The target is an exosome protein from Ignisphaera aggregans.

Target sequence: MINMRKATLSRIIITTHCHATEDVEKVKQALLNVFPPNLRDSINIEQETLYGYHGNPIIRFKIVLEGDEAVEMLKYLLKMLKETDRNLIINTIDVRYNKKSNEFFMRLSKQEAYMGNIAVYDGDDAIRVSISFSVEKSLEAARNLLENLIKDGVYRSV

Starting binder sequence: EKFKMEEEGEYLKIYIESKEGPYELNVFAPDHLERGGLSSEIKEELEEILEDADKYDDEEIEELAKEILKFFHEKGIEALISIKKLN

Predicted starting complex, target first:
């Protein structure tokens, strides 16, 4: 690869669930609100129904971004997070990184997303973000990548 | 092969070559998949549950999905599942 920085992520997957008691359009809007405005009209929302042990249905929404769009999405999320949430993610990265798959995970508030905010929420009913790295398969490489993206997206504007 | 399990994010994907064709079962179990995947013990037990799935018809695949949910439930794992028949 000529440009190693552009080959830093292979994929980002964003999912959320819509429970039977929730308004489908509000859940979709919350999901769309975490994306950069320029991407919202072109993303494809996949939908499937999942079932629990008691037969209860739950709708799962899924969006997959690859390549440059995945990098743009991650930069946007990191930029729009509050400084305290960025610090939380970095300080707890060891519990958000899966070395086997070289994936980083974070969860965002559905309620805050509906209101137009991007906020970390470590509860079960969340917007779930899964990031597949292309860099070296290690916690340190993952940390360095995230810190570099934060520098580029948050501090470079000075 | 009879079946294949693959972890993808917060999902365990199970591909089955059943009597009536291929299936994909998707198991969502985030508390056990995000941080390092399923233990080898759980995987071995799932393999036992899947052992004869190549001999199952469509209705038996639906019952298998319920058995997988029961398996996780008995371990205190709240899982969700979807079934997709492949062409």
């Amino acid at each position: 690869m000529i440009n190693m920085r552009k080959a830093t992520l292979s994929r980002i997957i964003i999912t959320t669930h819509c429970h039977a008691t929730e308004d489908v359009e509000k859940v979709k809007q919350a999901l769309l609100n975490v994306f950069p405005p320029n991407l919202r009209d072109s993303i494809n929302i996949e939908q499937e129904t999942l079932y629990g042990y008691h037969g209860n249905p739950i709708i799962r929404f899924k969006i997959v971004l690859e390549g440059d769009e995945a990098v743009e999405m991650l930069k946007y999320l990191l930029k729009m997070l509050k400084e305290t949430d960025r610090n939380l993610i970095i300080n707890t990265i060891d519990v958000r990184y899966n070395k086997k798959s070289n994936e980083f995970f974070m969860r965002l508030s559905k309620q805050e997303a509906y209101m137009g905010n991007i906020a970390v929420y470590d509860g079960d009913d969340a917007i779930r973000v899964s990031i597949s790295f292309s860099v070296e398969k290690s916690l340190e490489a993952a940390r360095n990548l995230l810190e570099n993206l934060i520098k580029d997206g948050v501090y470079r504007s000075v | 092969e009879k079946f294949k399990m693959e972890e993808e994010g917060e999902y365990l994907k199970i591909y089955i070559e059943s009597k009536e064709g291929p299936y994909e079962l998707n198991v969502f179990a985030p508390d056990h998949l995000e941080r390092g995947g399923l233990s080898s013990e759980i995987k071995e037990e799932l393999e036992e549950i899947l052992e004869d799935a190549d001999k199952y018809d469509d209705e038996e695949i639906e019952e298998l999905a319920k058995e997988i949910l029961k398996f996780f439930h008995e371990k205190g794992i709240e899982a969700l599942i979807s079934i997709k028949k492949l062409n």

All structures here are computed, as is every verdict on whether a swap strengthens, weakens or preserves binding; nothing is measured.

## Y11K/L80Y

Q: The binder's loop residue Y11 hydrogen-bonds to target R60, while its strand residue L80 rests against target L50, Y51 and I58. What does Y11K/L80Y do?

A: The modelled interaction gets stronger, and this variant becomes the parent sequence. K11 has no lasting contact, but Y80 keeps leucine's neighbours and adds target G52. The broader ring may cover this patch better, though neither swap is tested alone.

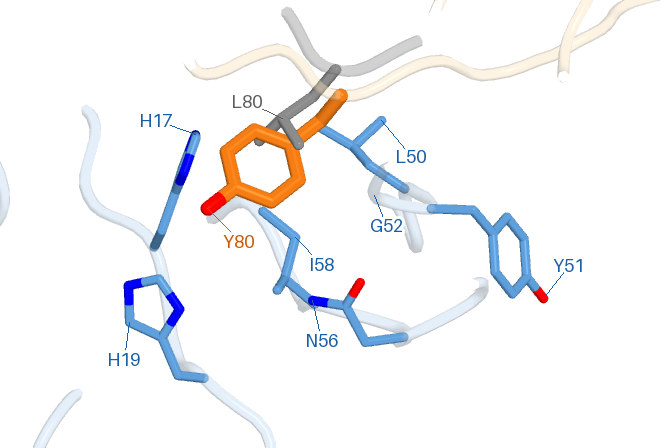
L80Y near target L50, Y51, G52 and I58, with the old side chain gray, the new one orange and target residues blue. The close-ups each come from a single predicted structure, whose polar contacts are dashed; a bond that most other predictions lack is treated as absent in the text.

## L69H/H73N

Q: On the binder's third helix, L69 lies against target G52 and Y53, and H73 also meets Y53. How does L69H/H73N fare?

A: It is far inferior by the score, and the parent stays. The binder can no longer be placed reliably, suggesting that this more polar pair supports the target's tyrosine poorly.

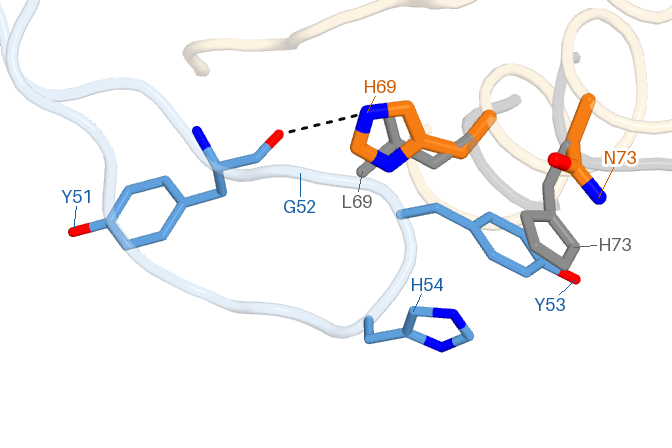
L69H/H73N beside target G52, Y53 and H54.

## I81E/S82P

Q: Binder I81 forms a backbone hydrogen bond with target Y51, and S82 hydrogen-bonds to target E48. What follows from I81E/S82P?

A: The pair is predicted to be very harmful and is dropped. E81 keeps the backbone bond, while P82 leans on target L50 and loses E48. Proline has no hydrogen to donate and suits strands poorly, a plausible cause, though the new charge may also contribute.

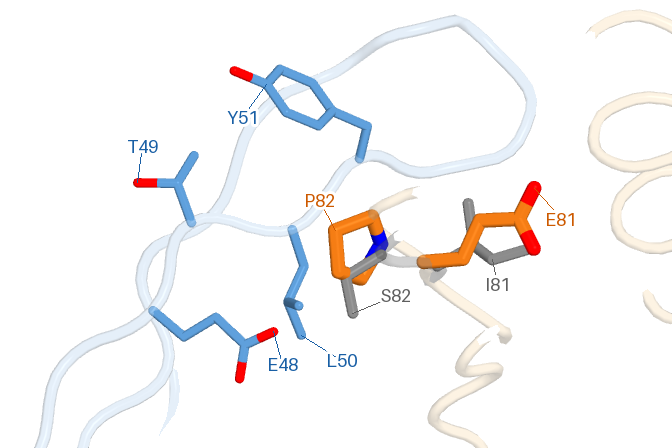
I81E/S82P alongside target E48, T49, L50 and Y51.

## K70H/S82T

Q: The binder's helical K70 lies against target Y53, and S82 bonds to target E48. What about K70H/S82T?

A: The modelled interaction weakens, so the parent is kept. H70 adds a hydrogen bond to Y53, and T82 retains E48 while reaching target L50. Those gains don't explain the result, although binder D31 does lose its salt bridge to target R128.

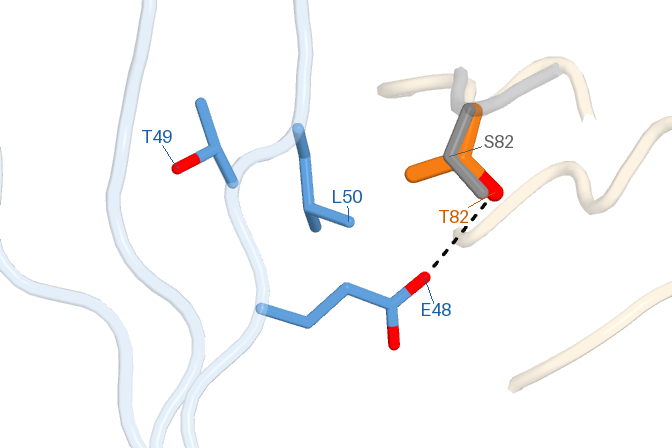
S82T near target E48, T49 and L50.

## L69I/A79V

Q: Binder L69 meets target G52 and Y53, while A79, in a loop, only grazes target Y51 through Y53. How does L69I/A79V compare?

A: This variant is inferior by the score and is set aside. Both positions keep their contacts, which leaves the decline unexplained. Branching close to the backbone might strain the binder locally.

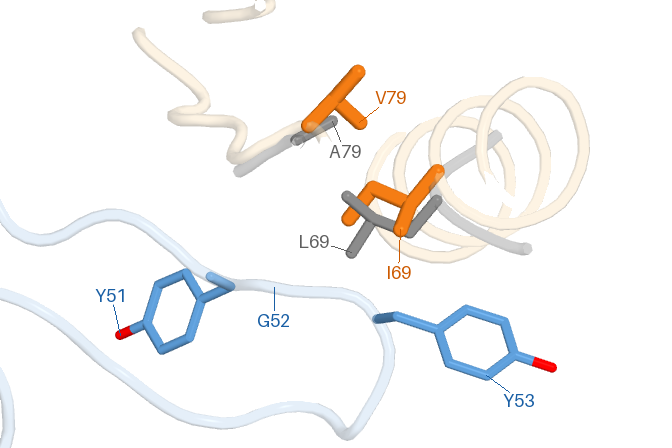
L69I/A79V beside target Y51, G52 and Y53.

## F28T/A79N

Q: The binder's strand residue F28 sits against target L50 and R60, and A79 skims the surface near target Y51. What does F28T/A79N bring?

A: Predicted binding weakens, and neither swap is kept. T28 hardly reaches L50 or R60, while N79 remains peripheral. Threonine is probably too short to fill the ring's space.

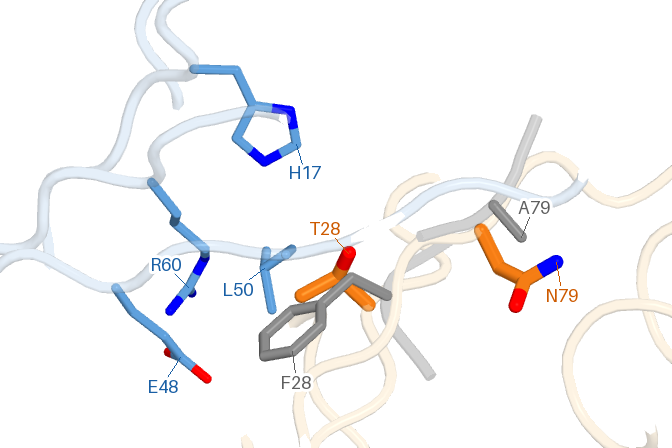
F28T/A79N with target H17, E48, L50 and R60.

## E10F/K70F

Q: Binder E10, in a loop, forms a salt bridge with target R60, and K70 touches target Y53. What happens with E10F/K70F?

A: The pair is predicted to be harmful, leaving the parent unchanged. F70 still meets Y53, and F10 spreads over target T15, F105, R128, V129 and S130. That extra surface may not repay the lost salt bridge. Binder L69 also loses touch with target G52.

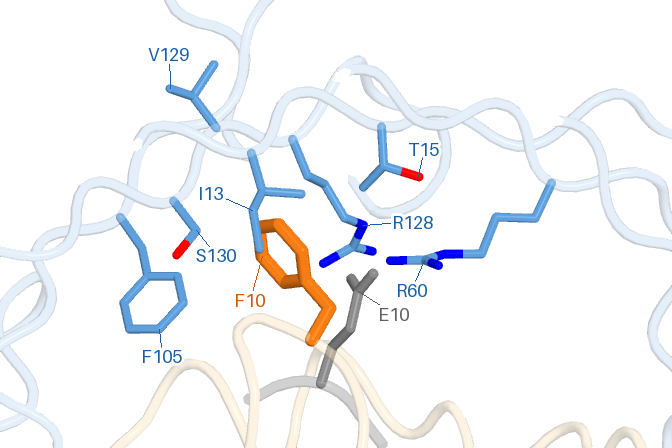
E10F among target T15, R60, F105 and R128.

## F28L/Y80E

Q: Binder F28 contacts target L50 and R60, while Y80 covers target L50, Y51, G52 and I58. Where does F28L/Y80E land?

A: It is inferior by the score and goes no further. L28 keeps both neighbours, but E80 loses G52, and binder S82 lets go of target E48. A carboxylate likely sits uneasily on this largely nonpolar patch.

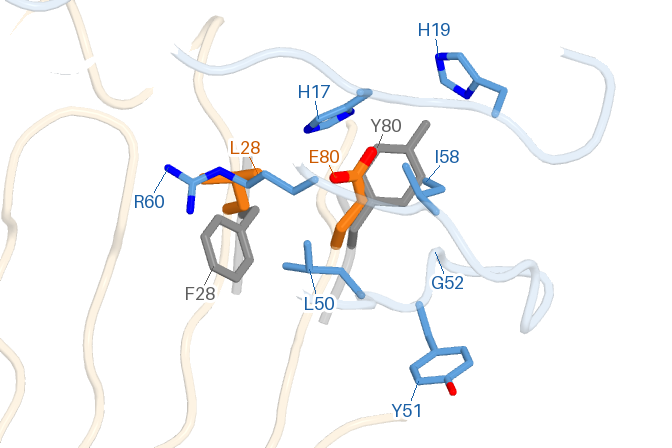
F28L/Y80E near target L50, Y51, I58 and R60.

## G9S/F28Y

Q: Binder G9, in a loop, has no stable contact, and F28 rests on target L50 and R60. What is the effect of G9S/F28Y?

A: The swaps are predicted to be helpful, and both enter the parent sequence. S9 hydrogen-bonds to target E103. Y28 keeps the ring's contacts and adds a hydrogen bond to target E48. Each new hydroxyl finds an acidic partner, so either could account for the gain.

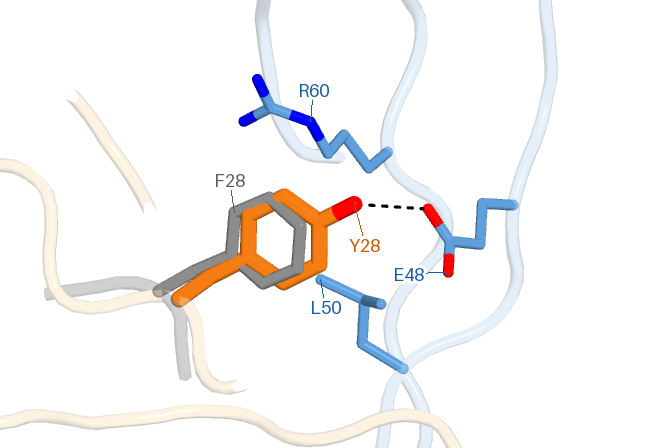
F28Y with target E48, L50 and R60.

## S9G/A79M

Q: Binder S9 now bonds to target E103, while A79 brushes target Y51 through Y53. How does S9G/A79M turn out?

A: The modelled interaction gets much weaker, and the parent stands. G9 gives up the hydrogen bond, and M79 gains no firm contact. Earlier parents managed with glycine, so methionine may fit poorly, but the contacts don't explain so large a drop.

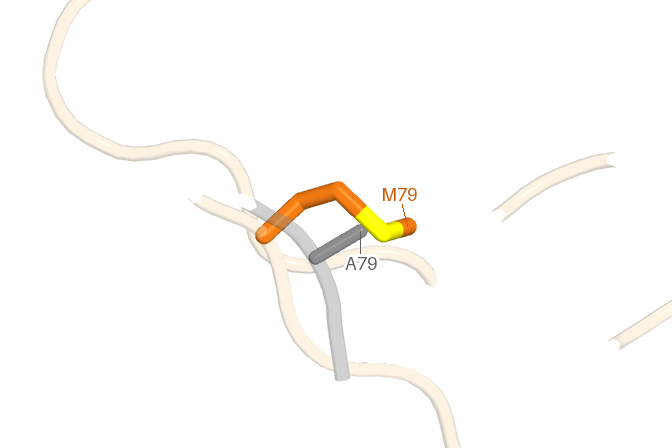
A79M, with no target residue close enough to be drawn.

## E10I/Y80L

Q: Binder E10 pairs with target R60, and Y80 now spans target H17, L50, Y51, G52 and I58. What comes of E10I/Y80L?

A: By the score it is inferior, so it is discarded. I10 scarcely reaches R60, and L80 holds only L50 and I58. Both the missing charge and the smaller footprint could matter.

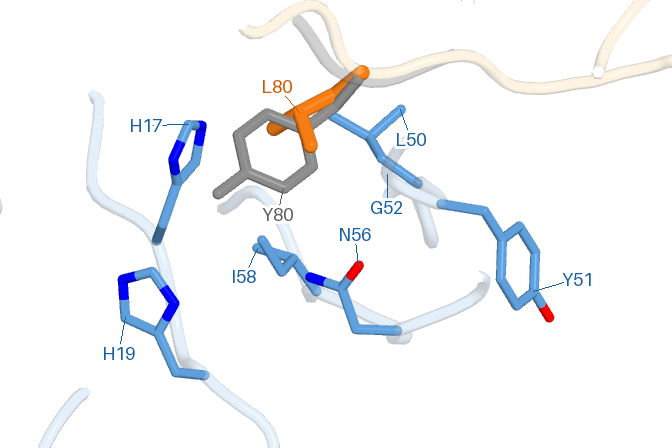
Y80L near target H17, L50, Y51, G52 and I58.

## P30D/L69T

Q: P30, in the binder's first helix, leans on target R128, and L69 on target G52 and Y53. What does P30D/L69T change?

A: The pair is predicted to be harmless but no real advance, so the parent remains. D30 forms salt bridges with target R60 and R128, while T69 keeps only glancing contacts. A gain and a loss may be cancelling.

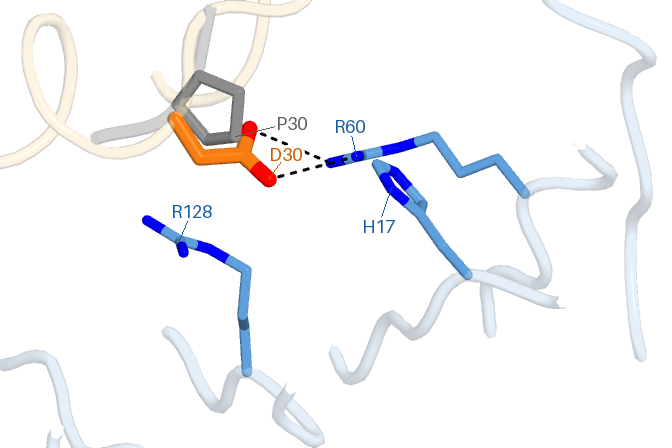
P30D near target H17, R60 and R128.

## L69Y/K70Y

Q: Binder L69 and K70 both contact target Y53, with L69 also meeting G52. How does L69Y/K70Y do?

A: It is far inferior by the score and is not kept. No dependable placement of the binder emerges. Both variants with a ring at position 69 end this way, hinting at limited room, though each carries a second swap.

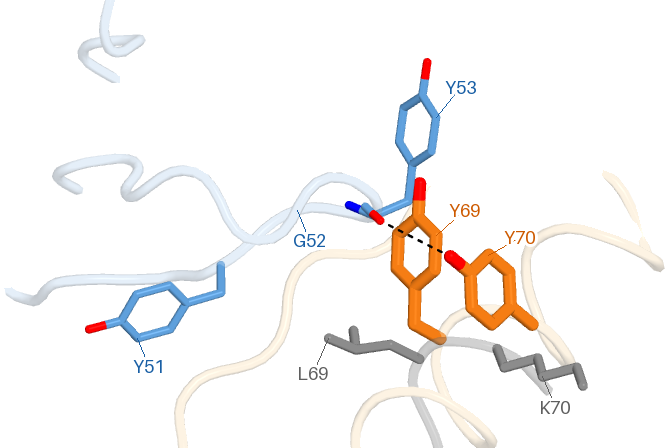
L69Y/K70Y beside target Y51, G52 and Y53.

## P30A/L69I

Q: Binder P30 touches target R128, and L69 touches target G52 and Y53. What about P30A/L69I?

A: The modelled interaction is about unchanged, and the parent carries on. A30 still meets R128, and I69 keeps Y53 but not G52. Isoleucine appears tolerable here, which casts some suspicion on A79V in the earlier L69I/A79V variant.

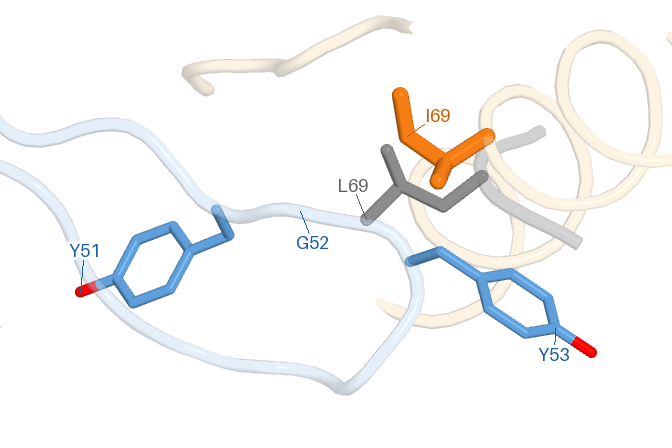
L69I next to target Y51, G52 and Y53.

## E8K/P30D

Q: The binder's loop residue E8 has no persistent contact, and P30 rests on target R128. What does E8K/P30D do?

A: This variant is superior by the score and becomes the parent sequence. K8 finds no steady partner, while D30 again bridges target R60 and R128, and binder E10 settles against target K62. An acid between two arginines is the likeliest explanation, although an indirect effect of K8 cannot be excluded.

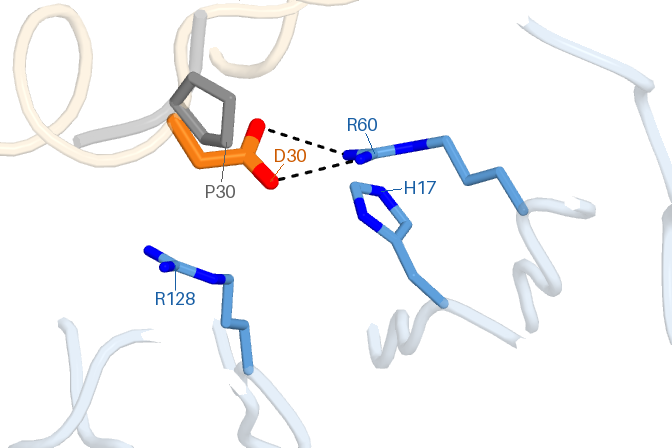
P30D with target H17, R60 and R128.

## What the target wants

The best design carries E8K/G9S/Y11K/F28Y/P30D/L80Y. It is far superior to the start by the score, and its interface is predicted with confidence.

Final binder sequence: EKFKMEEKSEKLKIYIESKEGPYELNVYADDHLERGGLSSEIKEELEEILEDADKYDDEEIEELAKEILKFFHEKGIEAYISIKKLN

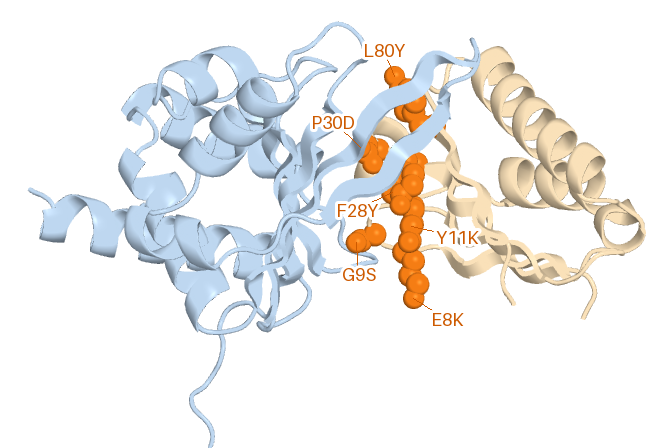
The whole final complex, with the target pale blue, the binder pale orange and side chains that differ from the start as orange spheres.

The predictions favor acidic binder residues facing the target's basic patch. E10 pairs with target R60 and K62, D30 with R60 and R128, and D31 and E34 with R107 and R128.

They also favor tyrosines at binder positions 28 and 80, both covering target L50. Y28 additionally bonds to target E48, and Y80 extends over target H17, Y51, G52 and I58. Next door, binder I81 pairs its backbone with target Y51, and S82 offers E48 another hydroxyl. Binder L69, K70 and H73 cradle target Y53, with a moderately sized aliphatic side chain apparently suiting position 69.

Since swaps always come in pairs, the warnings are inferences. The predictions argue against rings at binder position 69, proline at 82, replacing alanine 79 with anything larger, trading the acid at 10 for a hydrophobe, or giving up the rings at 28 and 80.